The binder covers a mostly helical surface of an F420-non-reducing hydrogenase iron-sulfur subunit D domain-containing protein. Leucine, isoleucine and phenylalanine side chains form a hydrophobic patch there, bordered by charged residues and loops.

The target sequence: MSFEPKLMGFLCNWCSYAGADLAGVSRYQYPPEIRIVKVMCSARVDPDIVLEMFIQGADGVFVGGCHIGDCHYIKGNYYAQQRMKVVKKLLAKCGLELERLRLEWVSASEGERFAKLMTEFTAQVSELGPSPVSGEQPDIKKLKLLFAAKNVVEDVRVRSLLGKYVEFYEKGNVFGRKMSEEELDGLLDSAMDDEFARVNILLAASNKPVSVKELATTLNLPAKRVLQHIVTLKDRDLMKVSRIEGATPFYQSAQSVRIGGE

The starting binder, a 119-residue nanobody: QLQLQESGPGLVKPSETLSLTCTVSGGSIGSFGDAWGWIRQPPGKGLEWIGHIFSLRGTDYEPSLENRVTISVDTSKNQFSLKLSSVTAADTAVYYCARMKQIYSVSHRGQGTLVTVSS

Co-folded model of the target and the binder:
Amino acid sequence: MSFEPKLMGFLCNWCSYAGADLAGVSRYQYPPEIRIVKVMCSARVDPDIVLEMFIQGADGVFVGGCHIGDCHYIKGNYYAQQRMKVVKKLLAKCGLELERLRLEWVSASEGERFAKLMTEFTAQVSELGPSPVSGEQPDIKKLKLLFAAKNVVEDVRVRSLLGKYVEFYEKGNVFGRKMSEEELDGLLDSAMDDEFARVNILLAASNKPVSVKELATTLNLPAKRVLQHIVTLKDRDLMKVSRIEGATPFYQSAQSVRIGGE
Amino acid sequence: QLQLQESGPGLVKPSETLSLTCTVSGGSIGSFGDAWGWIRQPPGKGLEWIGHIFSLRGTDYEPSLENRVTISVDTSKNQFSLKLSSVTAADTAVYYCARMKQIYSVSHRGQGTLVTVSS
């Protein structure tokens, strides 16, 4: 009965890490289970790194950023918030609880608050139990899915939309129309759903050829949408027709074809 | 300036085990948790993915090779290896070790080493 969660903390050097130091010297206690990684950019922790921590078997990840106004990169907090929303959505899609990732704003002067947040987060992850991919017997399917989810966070459209949050609010609507944050959120969610569906198609078709009908059932998507994704994957040289049985094409992932002209 | 270099015998007899090592320099295998793996190019053919170990925790192998292939890592030497058992002439190829940042996306590749399977 002794589950000790593996926790990773990414703390901003200027604010949250200093708050952790203050907690230590002020004798505010926080659980020793959390391993702290100091980062130089105030709360801008790359989604890829957070995904990797879960792939490595972390049960929870905490990201500590500076309060608005204390940040050396003025819009960094806004970016961090949107990036962590992307990671949480991907965690859920991969079968992990989104509560395993926490983003909080903690200043250098908030040692007591830091200790309280760490205690609460540790308790929260302890109640969730081990990540499905932690330990010596990880769920290999979920582990592969998390690794493949890196494709989503590196996608050009996804990264471009993430960039628009800062520019959009700073520069406004040039032509007198306004795009709400909800509309931008919707575009980002749609782009993520599309890329994640394509990731799942690639994984499902990596071991054996699959039909559109099989994929539609497995992914719970309309066959029309699956076919559109397959066309996109073929255009990217990531998928090929493996065989045809009667009138039904079967598709398979075209592994390693994107290594630069070889 | 990450660099990968293959090493191992260039000639292997049929039914024996092909064994190659990749030495990584200019970076650490464990630093970013990418995938480290092997691809090959048989004569006159395109590149074929063999498999990879990702984030030092999981392996993924080409299904047709799955029962003959093992990829392992030695982080203390900053090396990873390929063992392919029961080889035949069809396994003759230039073998490359590679760093894969994402699925199906090679970011760095070694120069390659020809392995010939012959009596």

Residues are numbered sequentially along each chain, not by an antibody scheme. All structures and binding changes here are computed predictions, not experimental observations. Each round mutates the incumbent, the best design so far.

## Round 1: F32S/Q102F

The binder's F32, in CDR1, grazes target E52, while Q102, in CDR3, rests against target N151 and E154. The predicted call on F32S/Q102F: it greatly reduces binding.

The variant has no reliable pose and is dropped. Phenylalanine may suit those polar neighbors poorly, though either mutation could be responsible.

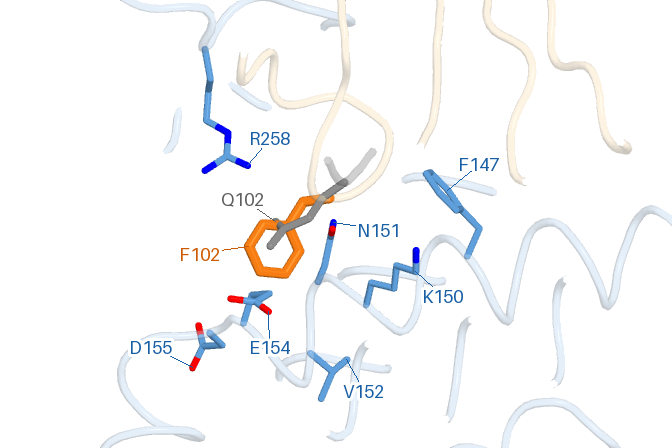
Q102F near target N151 and E154, with the old side chain gray, the new one orange and target residues blue. These views use one predicted model apiece and draw its polar contacts as dashes; only those that persist from model to model count as bonds in the text.

## Round 2: F54L/Q102N/S105E

F54, in CDR2, lies against target L143, K144 and F147. In CDR3, Q102 meets target N151 and E154, and S105 brushes R258. In the model, F54L/Q102N/S105E seems favorable to binding, and all three carry forward.

The pose shifts. L54 contacts target I140, L143 and F147, and binder Y104 gains target L203, while N102 and E105 make only glancing contact. The smaller leucine plausibly lets the binder settle better onto the hydrophobic patch, but its contribution is not isolated.

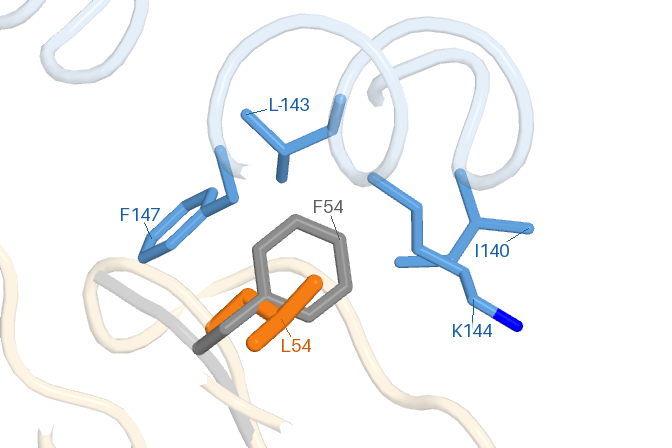
F54L among target I140, L143, K144 and F147.

## Round 3: L54K/N102H/E105D

L54 sits on target I140, L143 and F147, while N102 and E105 skim target N151 and R258. The expected effect of L54K/N102H/E105D on affinity is strongly detrimental.

No convincing pose emerges. A likely cost is placing lysine's charge among hydrophobic side chains, which cannot replace the water it sheds.

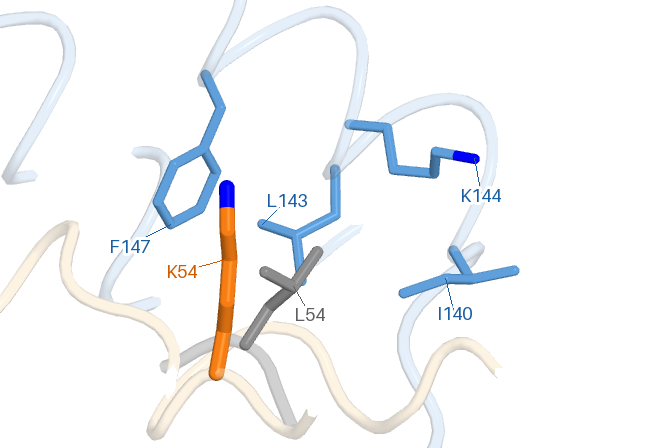
L54K beside target I140, L143, K144 and F147.

## Round 4: F32S/I103L

In this incumbent, F32 leans on target E52, M53 and Q56, and CDR3's I103 on target F147 and L203. Of the incumbent and the F32S/I103L variant, the better predicted binder is the variant, which takes over.

S32 hardly reaches the target, but L103 keeps both of isoleucine's partners and adds target K144. Leucine branches farther from the backbone, which may improve the fit enough to offset the lost ring.

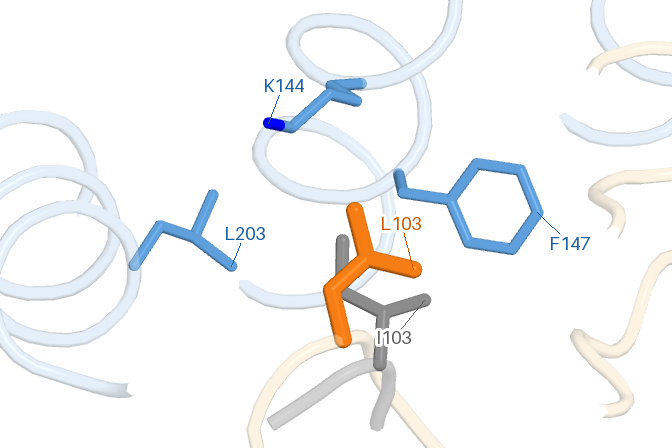
I103L with target K144, F147 and L203.

## Round 5: D34Y/N102F

D34, in CDR1, just reaches target F147, as N102 does target N151. With D34Y/N102F introduced, predicted affinity falls.

Y34 remains peripheral. F102 finds target A148 and V199, but binder L54 loses target I140 and L103 loses F147. The new ring may gain its contacts at the expense of more useful ones.

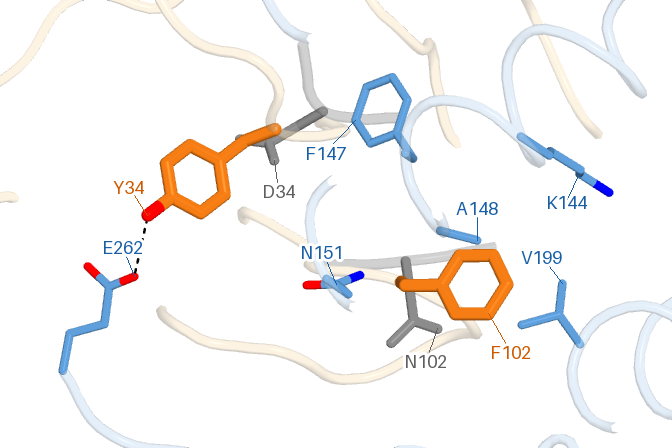
N102F and D34Y near target F147, A148, N151 and V199.

## Round 6: L54F/L103I

Both binder leucines touch target F147, with L54 also on I140 and L143, and L103 on K144 and L203. For the double reversion L54F/L103I, the predicted call is much weaker binding.

The model cannot place this variant with confidence. Both positions stay hydrophobic, which suggests that shape matters at one or both.

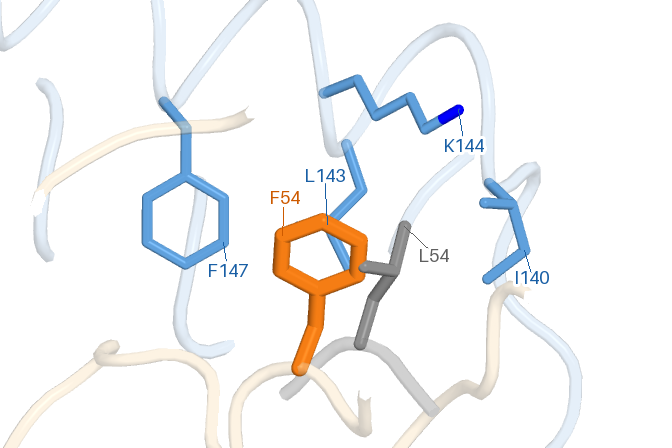
L54F among target I140, L143, K144 and F147.

## Round 7: L54D/S55F

L54 occupies the hydrophobic patch, and its neighbor S55 hydrogen-bonds to the backbone of target I55. Placed in the incumbent, L54D/S55F appears highly unfavorable to modelled binding.

There is no dependable pose to inspect. Aspartate would bring charge to a greasy surface and phenylalanine removes the bonding hydroxyl, so either could hurt.

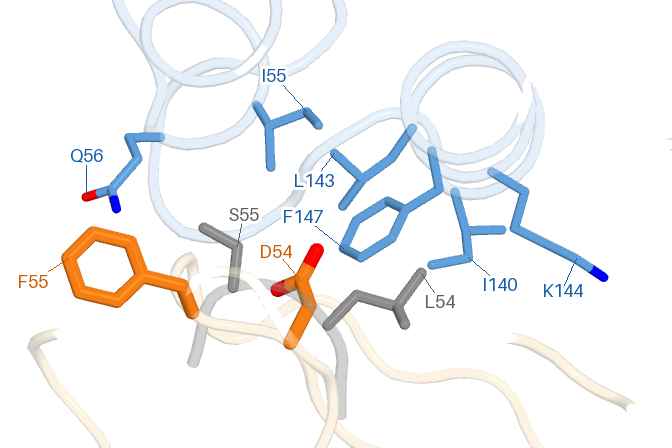
L54D and S55F near target I55, Q56, I140, L143 and F147.

## Round 8: S55W/G58F/Y104F

S55 bonds to target I55, and G58, also in CDR2, skirts target P138, I140 and L143. CDR3's Y104 lies on target L202 and L203. The computed effect of S55W/G58F/Y104F on affinity is severely detrimental.

All three rings find target partners: W55 meets I55 and L143, F58 meets P138 and I140, and F104 keeps both leucines while adding a backbone hydrogen bond to S256. However, the serine's bond is gone, the pose moves, and binder L54 leaves target I140 and L143. Extra bulk probably displaces CDR2.

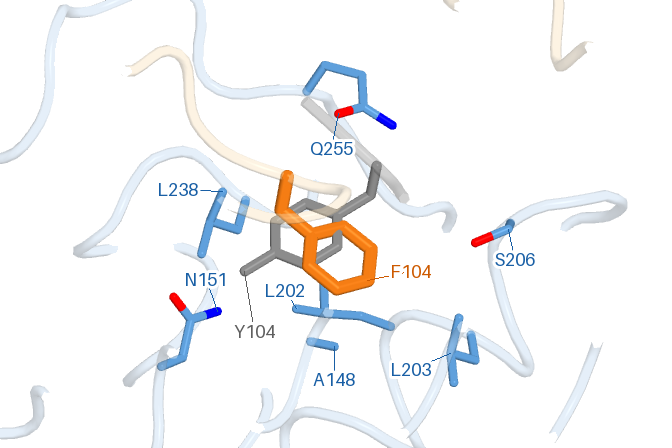
Y104F with target L202, L203, S206 and Q255.

## Round 9: G33N/L54Y

In CDR1, the backbone of G33 hydrogen-bonds to target E52, while CDR2's L54 covers target I140, L143 and F147. Between the incumbent and G33N/L54Y, the better predicted binder is the incumbent, by far.

N33 also bonds to target E52 and adds F147. Y54 trades target L143 for K144, which binder L103 loses. The contacts do not explain so large a drop, though tyrosine may crowd the patch.

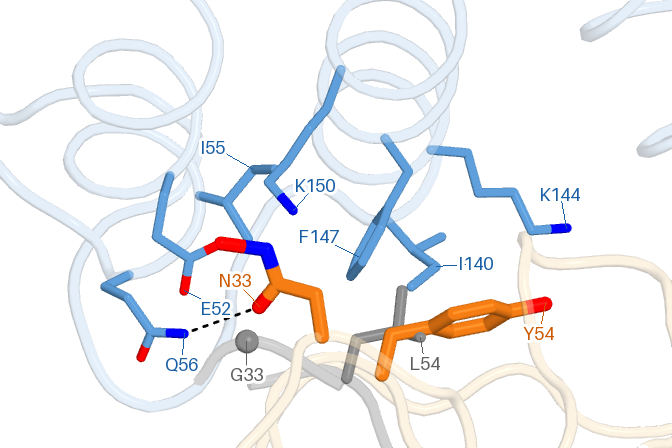
L54Y and G33N near target E52, I140, K144 and F147.

## Round 10: S32F/L54F/S107D

S32 lightly touches target E52 and Q56, L54 holds the patch, and CDR3's S107 brushes target I259, G260 and G261. With S32F/L54F/S107D introduced, modelled affinity falls sharply.

F32 rests on target E52 and M53, F54 exchanges target I140 for K144, and D107 has no lasting partner. Binder G33 and S55 lose their hydrogen bonds to target E52 and I55. A ring at 54 may seat the neighboring loops less well.

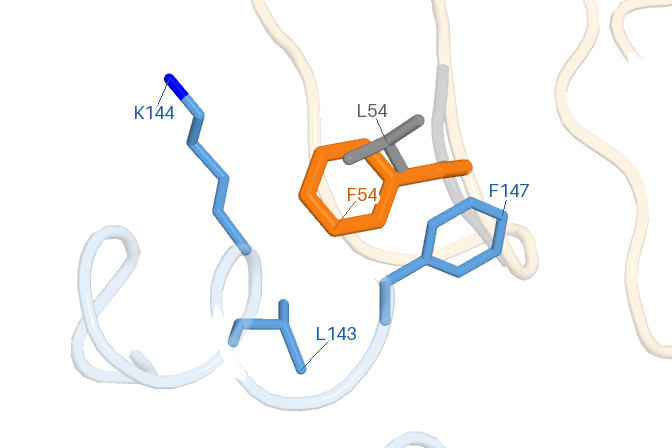
L54F against target L143, K144 and F147.

## Round 11: G33I/G58K/L103E

G33 bonds to target E52, G58 lies near target P138, I140 and L143, and L103 presses on target K144, F147 and L203. The prediction for G33I/G58K/L103E: greatly reduced binding.

No trustworthy pose results. Glutamate probably suits the largely hydrophobic site poorly, and replacing two glycines may strain the loops.

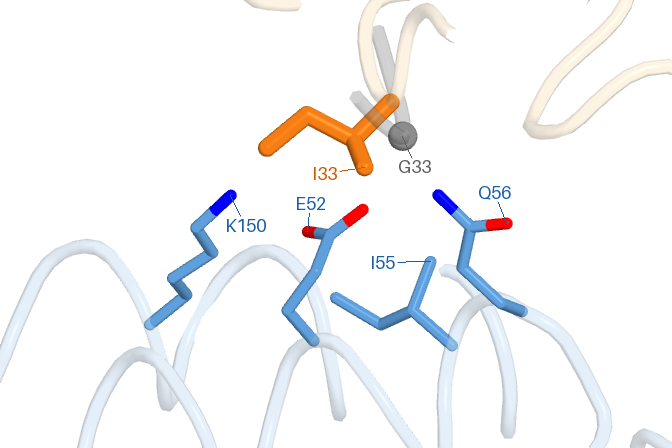
G33I near target E52, I55, Q56 and K150.

## Round 12: E105Y/S107D

E105 grazes target Q255, and S107 the target's tail from I259 to G261. E105Y/S107D seems unfavorable to predicted binding.

Y105 settles on target R258 and G260, but D107 makes no stable contact. Binder L103 loses target L203, and framework residue W49 loses target N207. Contact with the tail may be poor compensation.

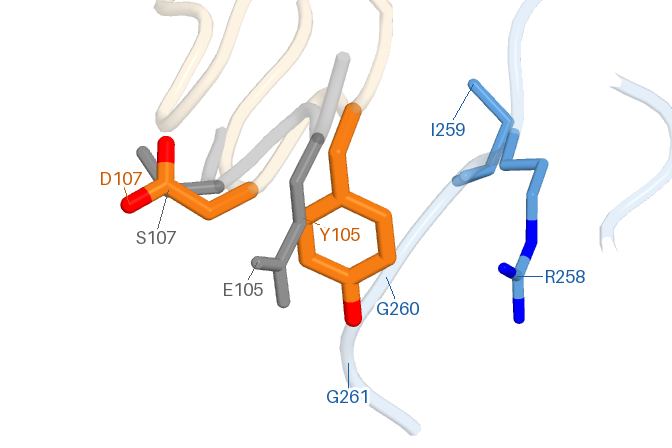
E105Y and S107D along target R258, I259, G260 and G261.

## Round 13: R57K/E105Y

CDR2's R57 hydrogen-bonds to the target backbone at I55, Q56, V133 and G135, whereas E105 scarcely meets target Q255. The expected effect of R57K/E105Y on affinity is heavily detrimental.

K57 touches target P138 but keeps only the V133 bond, and Y105 contacts target L238 and R258. Lysine preserves the charge, so the likely loss is arginine's broad guanidinium group, which can bridge several carbonyls. E105Y may also contribute.

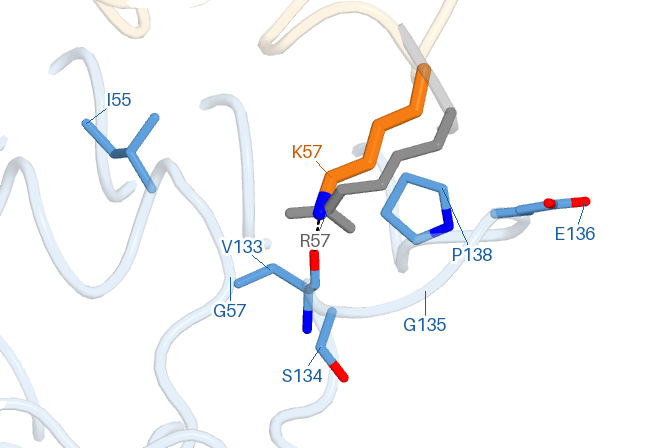
R57K with target I55, V133, G135 and P138.

## Round 14: D34L/Y104G/S107D

D34 and S107 sit loosely by target F147 and the tail, while Y104 covers target L202 and L203. Of the incumbent and D34L/Y104G/S107D, the incumbent is predicted to bind far better.

The variant's placement is uncertain. Glycine leaves no side chain to cover the two leucines, a plausible cause that cannot be separated from the other mutations.

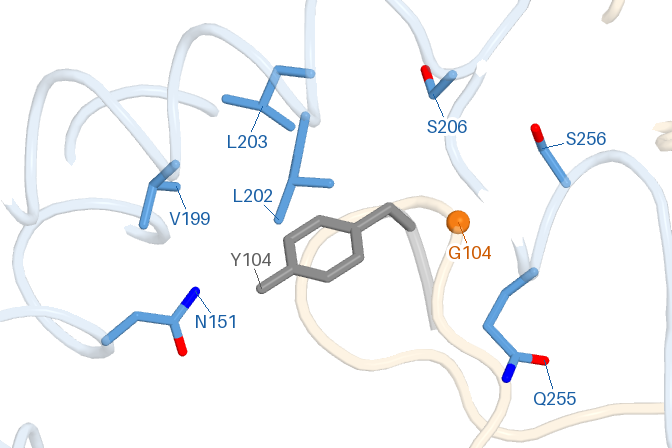
Y104G near target V199, L202 and L203.

## Round 15: D34E/S107N

D34 has only marginal contact with target F147, as S107 does with the tail. With D34E/S107N introduced, computed affinity holds roughly steady, and the incumbent stays.

E34 still just brushes target F147, and N107 has no consistent partner. These edge positions apparently tolerate conservative changes.

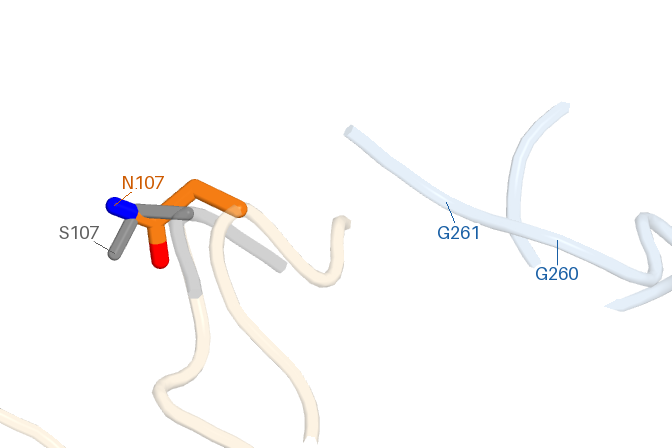
S107N beside target G260 and G261.

## Round 16: T59Y/E105S/V106F

CDR2's T59 skims target I140. In CDR3, E105 grazes target Q255 and V106 rests on target I259. The predicted call on T59Y/E105S/V106F: essentially no change in binding, so none is kept.

Y59 and S105 remain peripheral, and F106 meets the same target isoleucine. The larger side chains presumably bury little additional surface.

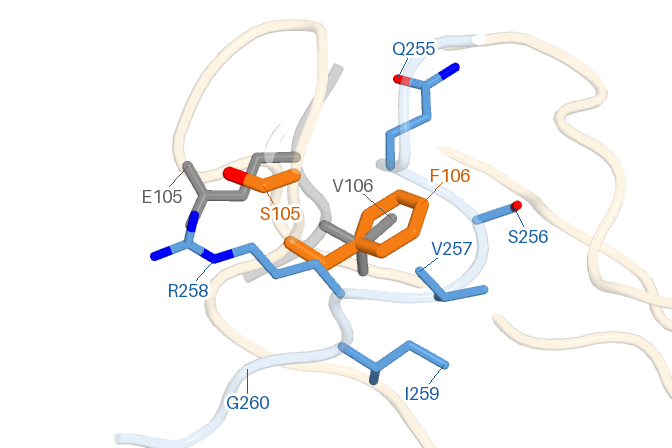
V106F and E105S near target Q255, R258 and I259.

## Round 17: S32F/D34Y

S32 makes faint contact with target E52 and Q56, and D34 with target F147. In the incumbent, S32F/D34Y appears favorable to predicted binding, and both are kept.

F32 lies across target E52, M53 and Q56, although binder G33 loses its bond to E52. Y34 still hardly touches F147. Restored packing at 32 is the more visible explanation, suggesting that round 4 gained despite F32S, but neither mutation is tested alone.

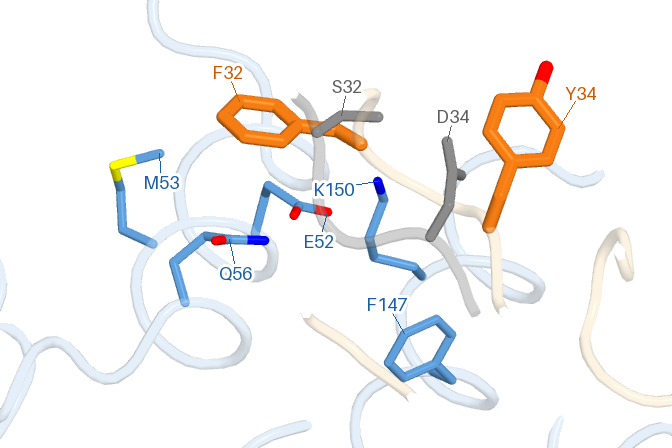
S32F and D34Y with target E52, M53, Q56 and F147.

## What this target wants

The best design overall: QLQLQESGPGLVKPSETLSLTCTVSGGSIGSFGYAWGWIRQPPGKGLEWIGHILSLRGTDYEPSLENRVTISVDTSKNQFSLKLSSVTAADTAVYYCARMKNLYEVSHRGQGTLVTVSS

It carries D34Y/F54L/Q102N/I103L/S105E and is predicted to bind far better than the start, with moderate confidence in the modelled interface.

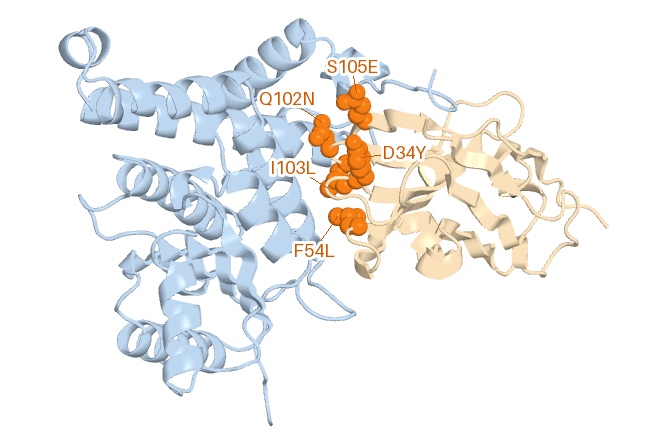
The final complex, with the target pale blue, the binder pale orange and side chains that differ from the start as orange spheres.

The predictions favor a hydrophobic center, with binder leucines at 54 and 103 sharing target F147. Aromatic residues flank it: Y104 on target L202 and L203, and F32 on target E52, M53 and Q56. Polar anchors complete the interface, with S55 and R57 bonding to the target backbone, D60 forming a salt bridge with target K144, and a compact N102 beside target N151. Binder positions 34, 59 and 106 look more permissive.

Because mutations come in groups, the warnings are inferences. The predictions argue against charge or rings at 54, charge at 103, rings at 55 or 102, and replacing G33, R57, G58 or Y104. Designs with tyrosine at 105 or aspartate at 107 also fare poorly. Above all, they discourage adding bulk that wins new contacts while pulling the binder's two leucines off the hydrophobic patch.